Nanobody variants against a ComN-like regulator

The target is a ComN-like post-transcriptional regulator from Paenibacillaceae: MAEEQIPVEEDDYEEDQARNDEEWDEAYMSRVIEELCISKAEEFRLLGYEQVTGADVWQCVSEPYIKTGMPRLHRIVNDILTLKITKFMNQMTLNAYKGIEF

The starting binder is a nanobody (VHH): QVQLVESGGGLVQAGGSLRLSCAASGRTFIIQVMGWFRRAPGKEREFVATIRMIEGDTFYTDSVKGRFTISRDHAKNTVSLQMNSLRPEDTAVYYCAAARGASGTPDEELYDYWGQGTRVTVSA

Computed backbone of the complex, before any changes:
Amino acid sequence: MAEEQIPVEEDDYEEDQARNDEEWDEAYMSRVIEELCISKAEEFRLLGYEQVTGADVWQCVSEPYIKTGMPRLHRIVNDILTLKITKFMNQMTLNAYKGIEF
Amino acid sequence: QVQLVESGGGLVQAGGSLRLSCAASGRTFIIQVMGWFRRAPGKEREFVATIRMIEGDTFYTDSVKGRFTISRDHAKNTVSLQMNSLRPEDTAVYYCAAARGASGTPDEELYDYWGQGTRVTVSA
Repeated sequence: MAEEQIPVEEDDYEEDQARNDEEWDEAYMSRVIEELCISKAEEFRLLGYEQVTGADVWQCVSEPYIKTGMPRLHRIVNDILTLKITKFMNQMTLNAYKGIEF
Repeated sequence: QVQLVESGGGLVQAGGSLRLSCAASGRTFIIQVMGWFRRAPGKEREFVATIRMIEGDTFYTDSVKGRFTISRDHAKNTVSLQMNSLRPEDTAVYYCAAARGASGTPDEELYDYWGQGTRVTVSA
């Protein structure tokens, strides 16, 4: 039951799929991450934190990944979407402190 | 840990073009900014251009605006510097640099990782 996914009609007659699939996945993930981080930074700026950038959001979200490795895209998406301003501000304070010494 | 390797340097006549590339390897997801600095003979290293990896916006020193273009290949963690309309004063060793922090400033002290440099010589 739940197995009948409708094929996406946007097939583009691609014939070289192994190489394209590898590059496509990485570029696609990067674009998704970038767009979500930018959107989250806008959310924080609307809360009054006017200097926040998407790069700041990514630094905060990806800090745990340094030890664990990059997770699947679904987990990264969830981590960005659920990031709260209080956690972000706490992490940015810790990151500035750790960046001085390791 | 991140390593940067430059390529594409060489000798070119004034008015010509060169494309430099910088490949990042290692834990590249921690890189927020990549860019290029250069050191002319007998001078201090100076900022050329940067790109912020998330926002995609670019910054250039005034002397290269309109002539140099920095760009990123998302799939390969590679940053390129297309240098057009080259002048003898562009002669330098060009260094790729990357920063973990979100600052996209020309301040070289904020860059955590550096390549070994690639030489560009522009003859009159």

The site is mostly helical, covering target residues from Ala27 to Ile38 and from Gly54 to Ile66, with Gln51, Thr53 and Met70 in loops. Numbering is sequential along each chain and follows no antibody scheme. All structures and binding outcomes here are computed, not measured.

At the start, CDR1 of the binder lays Phe29 against target Trp58, Ser62, Tyr65, Ile66 and Met70, while Arg27 and Gln32 hydrogen-bond to the target backbone. In CDR2, Ile54 sits between the two helical stretches, and Glu55 bonds to the backbone of target Gly54 and Ala55. Framework residues Arg72 and His74 both engage target Glu34.

If Glu55 to Asp in CDR2 and Ala102 to Asp in CDR3 are introduced together, the prediction is a large impairment of binding. Before the change, Glu55 holds the target backbone and binder Ala102 only grazes target Ala55. The variant has no reliable placement on the target, and this pairing cannot show which mutation is responsible.

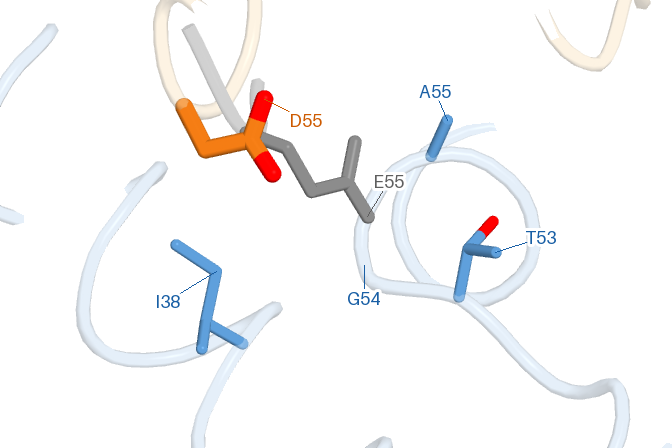
Glu55 to Asp, overlaid on the earlier pose, with the old side chain gray, the new one orange, and target Ile38, Thr53, Gly54 and Ala55 blue. These views use one predicted model apiece and draw its polar contacts as dashes; only those that persist from model to model count as bonds in the text.

Gln32 to Asn in CDR1 is expected to leave the binder holding the target more tightly. Glutamine rests on target Ala55 and bonds to its backbone, whereas the shorter asparagine only brushes target Ala55, Trp58 and Gln59. Elsewhere, binder Arg100 gains a salt bridge with target Glu63, so the smaller amide may let CDR3 settle more favorably. Asn32 is carried forward.

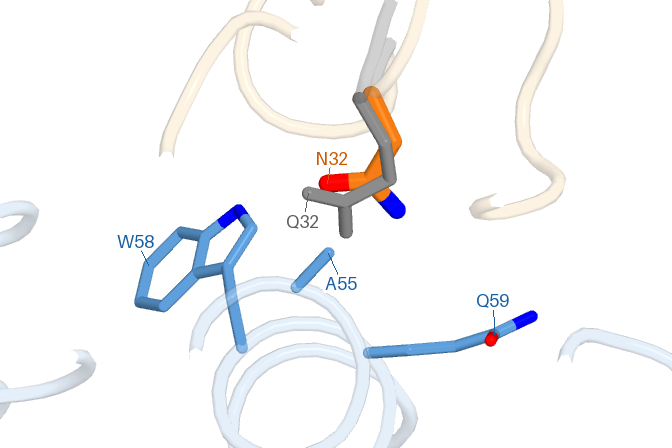
Gln32 to Asn, beside target Ala55, Trp58 and Gln59.

Here Glu55 to Asp, on its own, sharply lowers predicted binding. Glutamate bonds to the backbone of target Gly54 and Ala55, but aspartate yields no dependable complex. Those target residues begin a helix, where free backbone NH groups typically welcome a carboxylate. Aspartate has the same charge with one methylene fewer, and probably falls short.

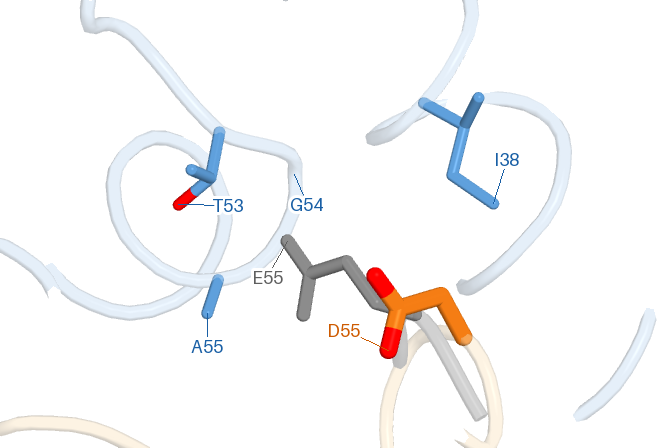
Glu55 to Asp, overlaid on the earlier pose near target Ile38, Thr53, Gly54 and Ala55.

Versus the best design so far, Ile54 to Thr in CDR2 is predicted to bind far worse. Isoleucine fills a space bounded by target Glu34, Ile38, Gly54, Ala55 and Trp58. With threonine the binder's position becomes uncertain, likely because a smaller, polar side chain covers this largely nonpolar patch poorly.

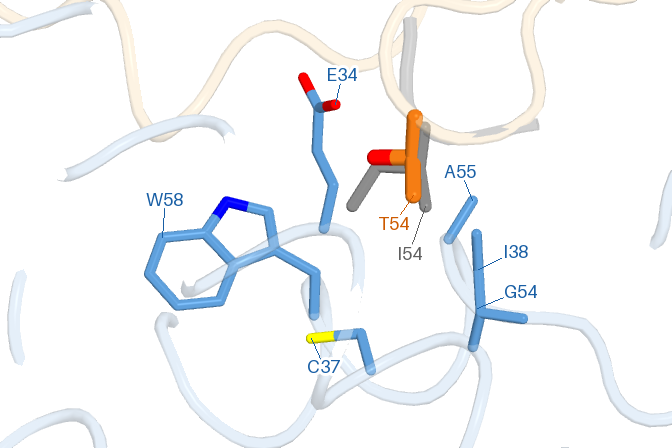
Ile54 to Thr, overlaid on the earlier pose among target Glu34, Cys37, Ile38 and Trp58.

If Phe29 to Ile is introduced in CDR1, the computed verdict is impaired binding. The backbone hydrogen bond to target Trp58 survives. However, the ring lies against target Trp58, Ser62, Tyr65 and Met70, and isoleucine keeps only the packing with Met70. Being hydrophobic seems insufficient when the side chain is too short to span this surface.

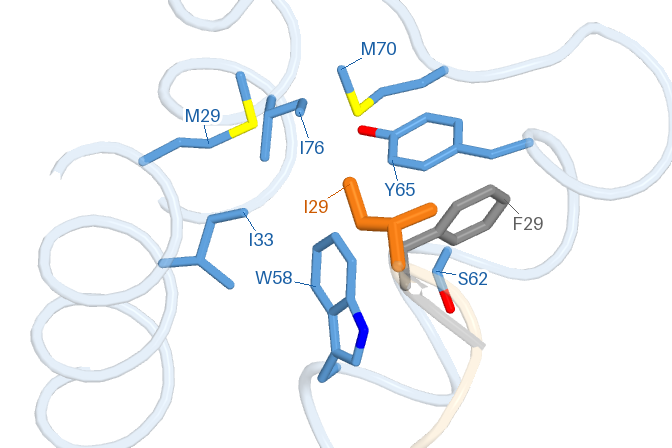
Phe29 to Ile, with target Trp58, Ser62, Tyr65 and Met70.

Met53 to Trp in CDR2 leaves the binder, as modelled, binding less tightly. Methionine makes only glancing contact with target Glu34, and tryptophan adds an equally faint touch on target Ser30. The binder shifts, and its Asn32 comes to rest on target Ala55. The bulky ring may disturb the fit without burying much surface itself.

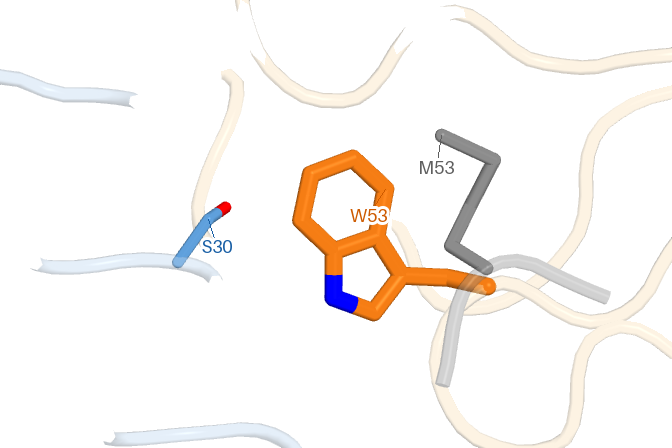
Met53 to Trp, near target Ser30.

Here Met53 to Asn lowers predicted binding. Asparagine skims target Glu34 just as methionine does, and binder Glu55 gains packing against target Thr53, so the contacts do not explain the loss. Since both a larger and a smaller replacement fare worse, methionine may help to shape CDR2.

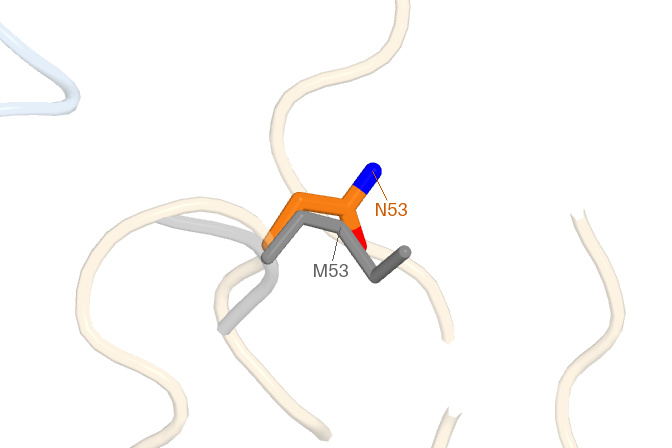
Met53 to Asn, with no target residue close enough to be drawn.

Against the best design so far, Glu55 to Asp with Asp57 to Thr, both in CDR2, is computed to bind far worse. Binder Asp57 has no lasting target contact to lose, and the variant cannot be placed with confidence. Shortening Glu55 has that effect alone, and threonine offers no evident rescue.

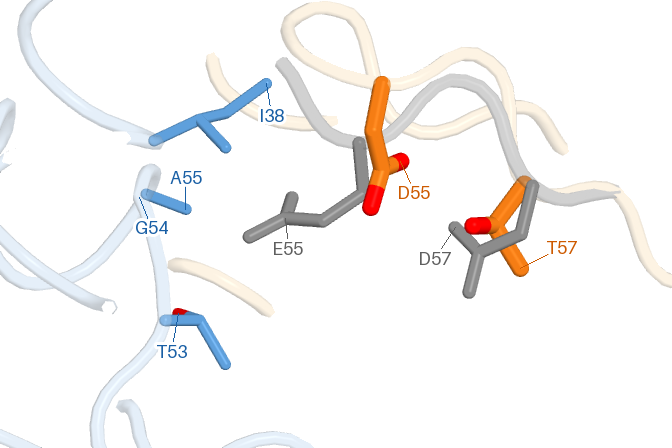
Glu55 to Asp and Asp57 to Thr, overlaid on the earlier pose near target Ile38, Thr53, Gly54 and Ala55.

If Phe29 to Trp in CDR1 and Ser103 to Arg in CDR3 are introduced, the prediction is improved binding. The larger ring keeps the contacts of phenylalanine and also reaches target Ile66. Where serine has no consistent partner, arginine forms a salt bridge with target Asp56 and a hydrogen bond to the backbone of target Gln51. Binder Asn32, Glu55 and Arg100 also gain packing against target Ala55, Thr53 and Ile66, respectively. Wider aromatic coverage and the new charge pair could each help, but their shares cannot be separated. Both mutations are carried forward.

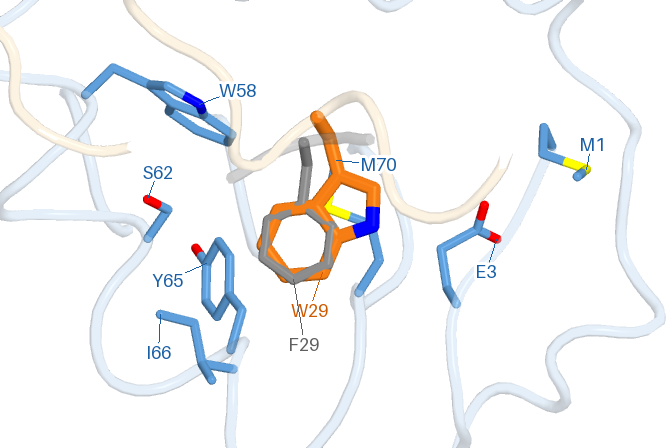
Phe29 to Trp, with target Trp58, Ser62, Tyr65, Ile66 and Met70.

Glu55 to Asp with Gly104 to Leu in CDR3 is expected to leave the binder attached much less tightly. Aspartate loses the bonds to the backbone of target Gly54 and Ala55 and merely grazes target Thr53. Binder position 104 has no stable contact before or after. The pose moves, and binder Asn32 and Ala102 lose their packing against target Ala55 and Gln59, respectively, as might follow from losing an anchor.

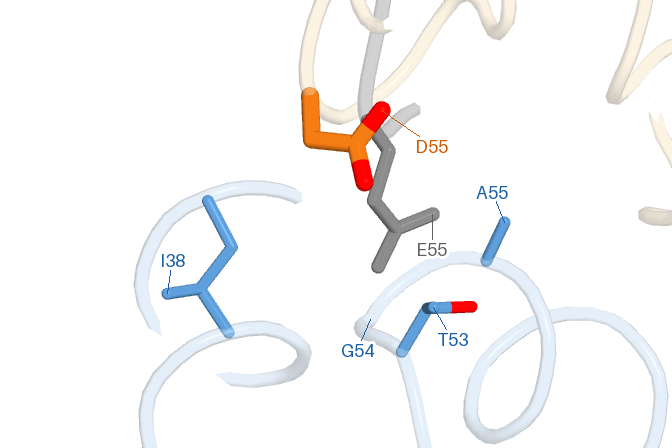
Glu55 to Asp, beside target Ile38, Thr53, Gly54 and Ala55.

Here Trp29 to Lys keeps predicted binding about steady. Lysine retains the backbone bond to target Trp58 and the contact with target Met70, but gives up the ring's other packing. In a shifted pose it forms a salt bridge with target Glu26, bonds to target Ser30 and leans on target Met29. This long side chain appears to compensate by reaching different partners. Trp29 stays.

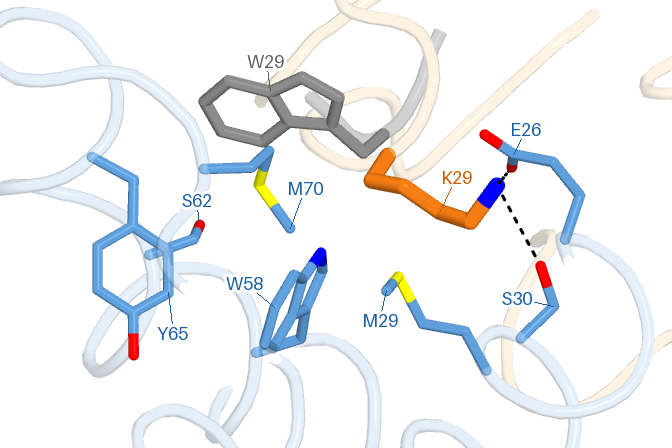
Trp29 to Lys, with target Glu26, Met29, Ser30, Trp58 and Met70.

Compared with the best design so far, Glu55 to Ile with Leu110 to Glu in CDR3 is predicted to bind far worse. Binder Leu110 has no regular target partner, whereas Glu55 lies against target Thr53 and Gly54 and bonds to the backbone there. No trustworthy pose emerges. An isoleucine side chain cannot accept hydrogen bonds, which makes it the likelier cause, though it is not tested alone.

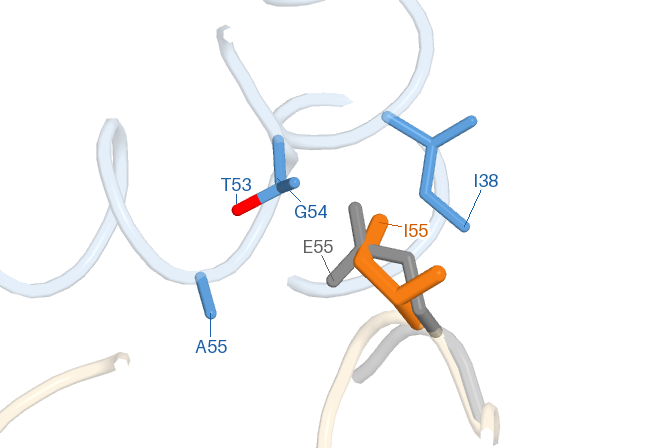
Glu55 to Ile, overlaid on the earlier pose near target Ile38, Thr53, Gly54 and Ala55.

If Glu55 to Thr and Ala102 to Arg are introduced, the computed verdict is severe impairment. In the best design so far, binder Ala102 fits against target Ala55, Asp56 and Gln59, and its backbone bonds to that glutamine. The variant has no reliable pose. Arginine may crowd this spot, and threonine lacks the reach and charge of glutamate, so either could contribute.

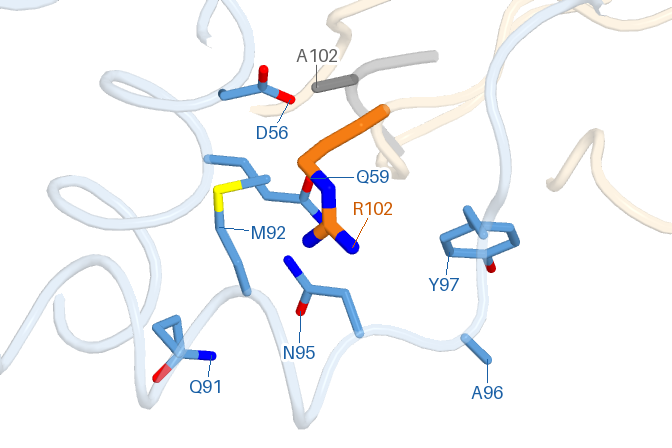
Ala102 to Arg, overlaid on the earlier pose near target Asp56, Gln59, Met92 and Asn95.

Glu55 to Asp, now alone in the design carrying Trp29 and Arg103, is expected to leave binding much weaker. Aspartate only brushes target Ile38, Thr53 and Gly54, without the hydrogen bonds. Binder Trp29 also loses packing against target Trp58 and Ile66, as does binder Asn32 against target Ala55. A small change in CDR2 thus seems to loosen CDR1 as well.

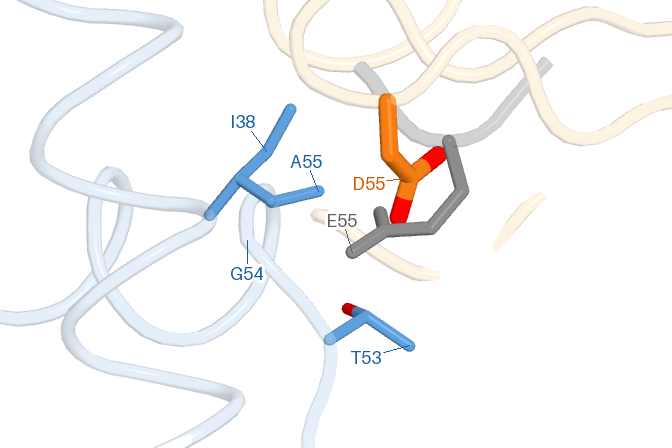
Glu55 to Asp, with target Ile38, Thr53, Gly54 and Ala55.

Here Asn32 to Ile keeps modelled binding roughly level. Isoleucine holds the contact with target Ala55 and adds target Gln59. Binder Arg100 gains packing against that glutamine and a hydrogen bond to target Ser62, while binder Ala102 loses its packing against the glutamine. The changes appear to cancel, and Asn32 stays.

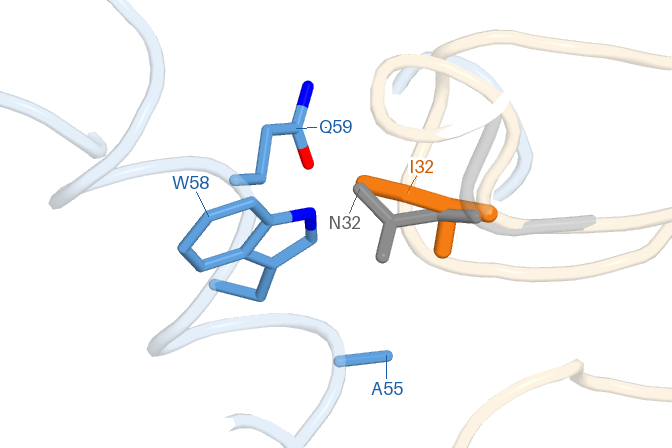
Asn32 to Ile, beside target Ala55, Trp58 and Gln59.

Versus the best design so far, Gly104 to Leu alone is predicted to bind far better. Neither residue makes a steady target contact, so direct packing does not explain the gain. The pose shifts: framework Ala75 meets target Ala27, binder Arg103 bonds to target Thr53, and binder Ala102 loses packing against target Gln59. Replacing a flexible glycine may favor a useful CDR3 shape, a benefit that does not rescue the earlier pairing with Glu55 to Asp. Leu104 is carried forward.

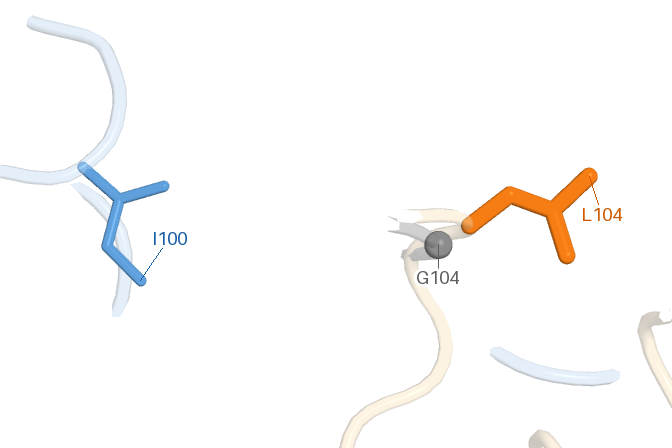
Gly104 to Leu, near target Ile100.

If Leu110 to Glu is introduced alone, the prediction is essentially no change in binding. Leucine has no persistent contact, and glutamate only skims target Gly99 and Glu101, while binder Arg103 loses its bond to target Thr53. The position seems peripheral enough to tolerate a charge. Leu110 stays.

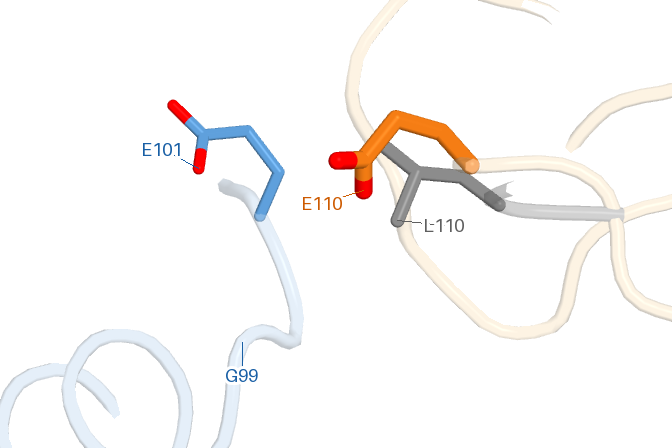
Leu110 to Glu, near target Gly99 and Glu101.

Glu55 to Tyr is expected to leave the binder holding the target far less tightly. Glutamate fits against target Thr53 and Gly54 and bonds to the start of the helix, while tyrosine gives no credible pose. It has length, but its bulky, uncharged ring probably cannot stand in for the carboxylate.

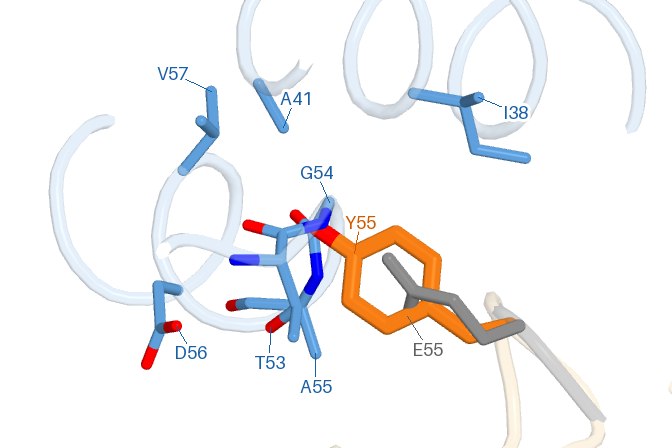
Glu55 to Tyr, overlaid on the earlier pose near target Ile38, Thr53, Gly54, Ala55 and Asp56.

The best design overall carries Phe29 to Trp, Gln32 to Asn, Ser103 to Arg and Gly104 to Leu. It is predicted to bind far better than the start, with a confidently modelled interface.

Its sequence is: QVQLVESGGGLVQAGGSLRLSCAASGRTWIINVMGWFRRAPGKEREFVATIRMIEGDTFYTDSVKGRFTISRDHAKNTVSLQMNSLRPEDTAVYYCAAARGARLTPDEELYDYWGQGTRVTVSA

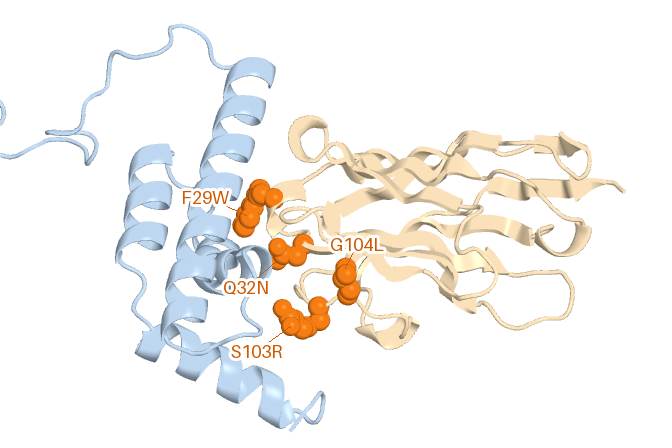
The whole final complex, with the target pale blue, the binder pale orange and the side chains that differ from the start as orange spheres.

For this target, the predictions most consistently favor glutamate at binder position 55, bonded to the backbone of target Gly54 and Ala55. Beside it they favor the hydrophobic binder Ile54, set against target Ile38 and Trp58. Binder position 29 suits a broad aromatic ring over target Tyr65, Ile66 and Met70, although lysine does about as well through other partners. At binder position 32, asparagine is preferred to glutamine, and isoleucine is comparable to asparagine.

In CDR3, the favored design has a small Ala102 close against the helix, Arg103 paired with target Asp56 (tested only alongside binder Trp29), and leucine in place of glycine at 104, whose large benefit appears indirect. Binder Arg27 and Ile30 add contacts with target Ile66, binder Arg52 with target Thr53 and Ala55, and framework His74 and Ala75 with target Glu34 and Ala27. The predictions argue against threonine at binder position 54, isoleucine at 29, and tryptophan or asparagine at 53. Above all they argue against replacing Glu55, even with aspartate.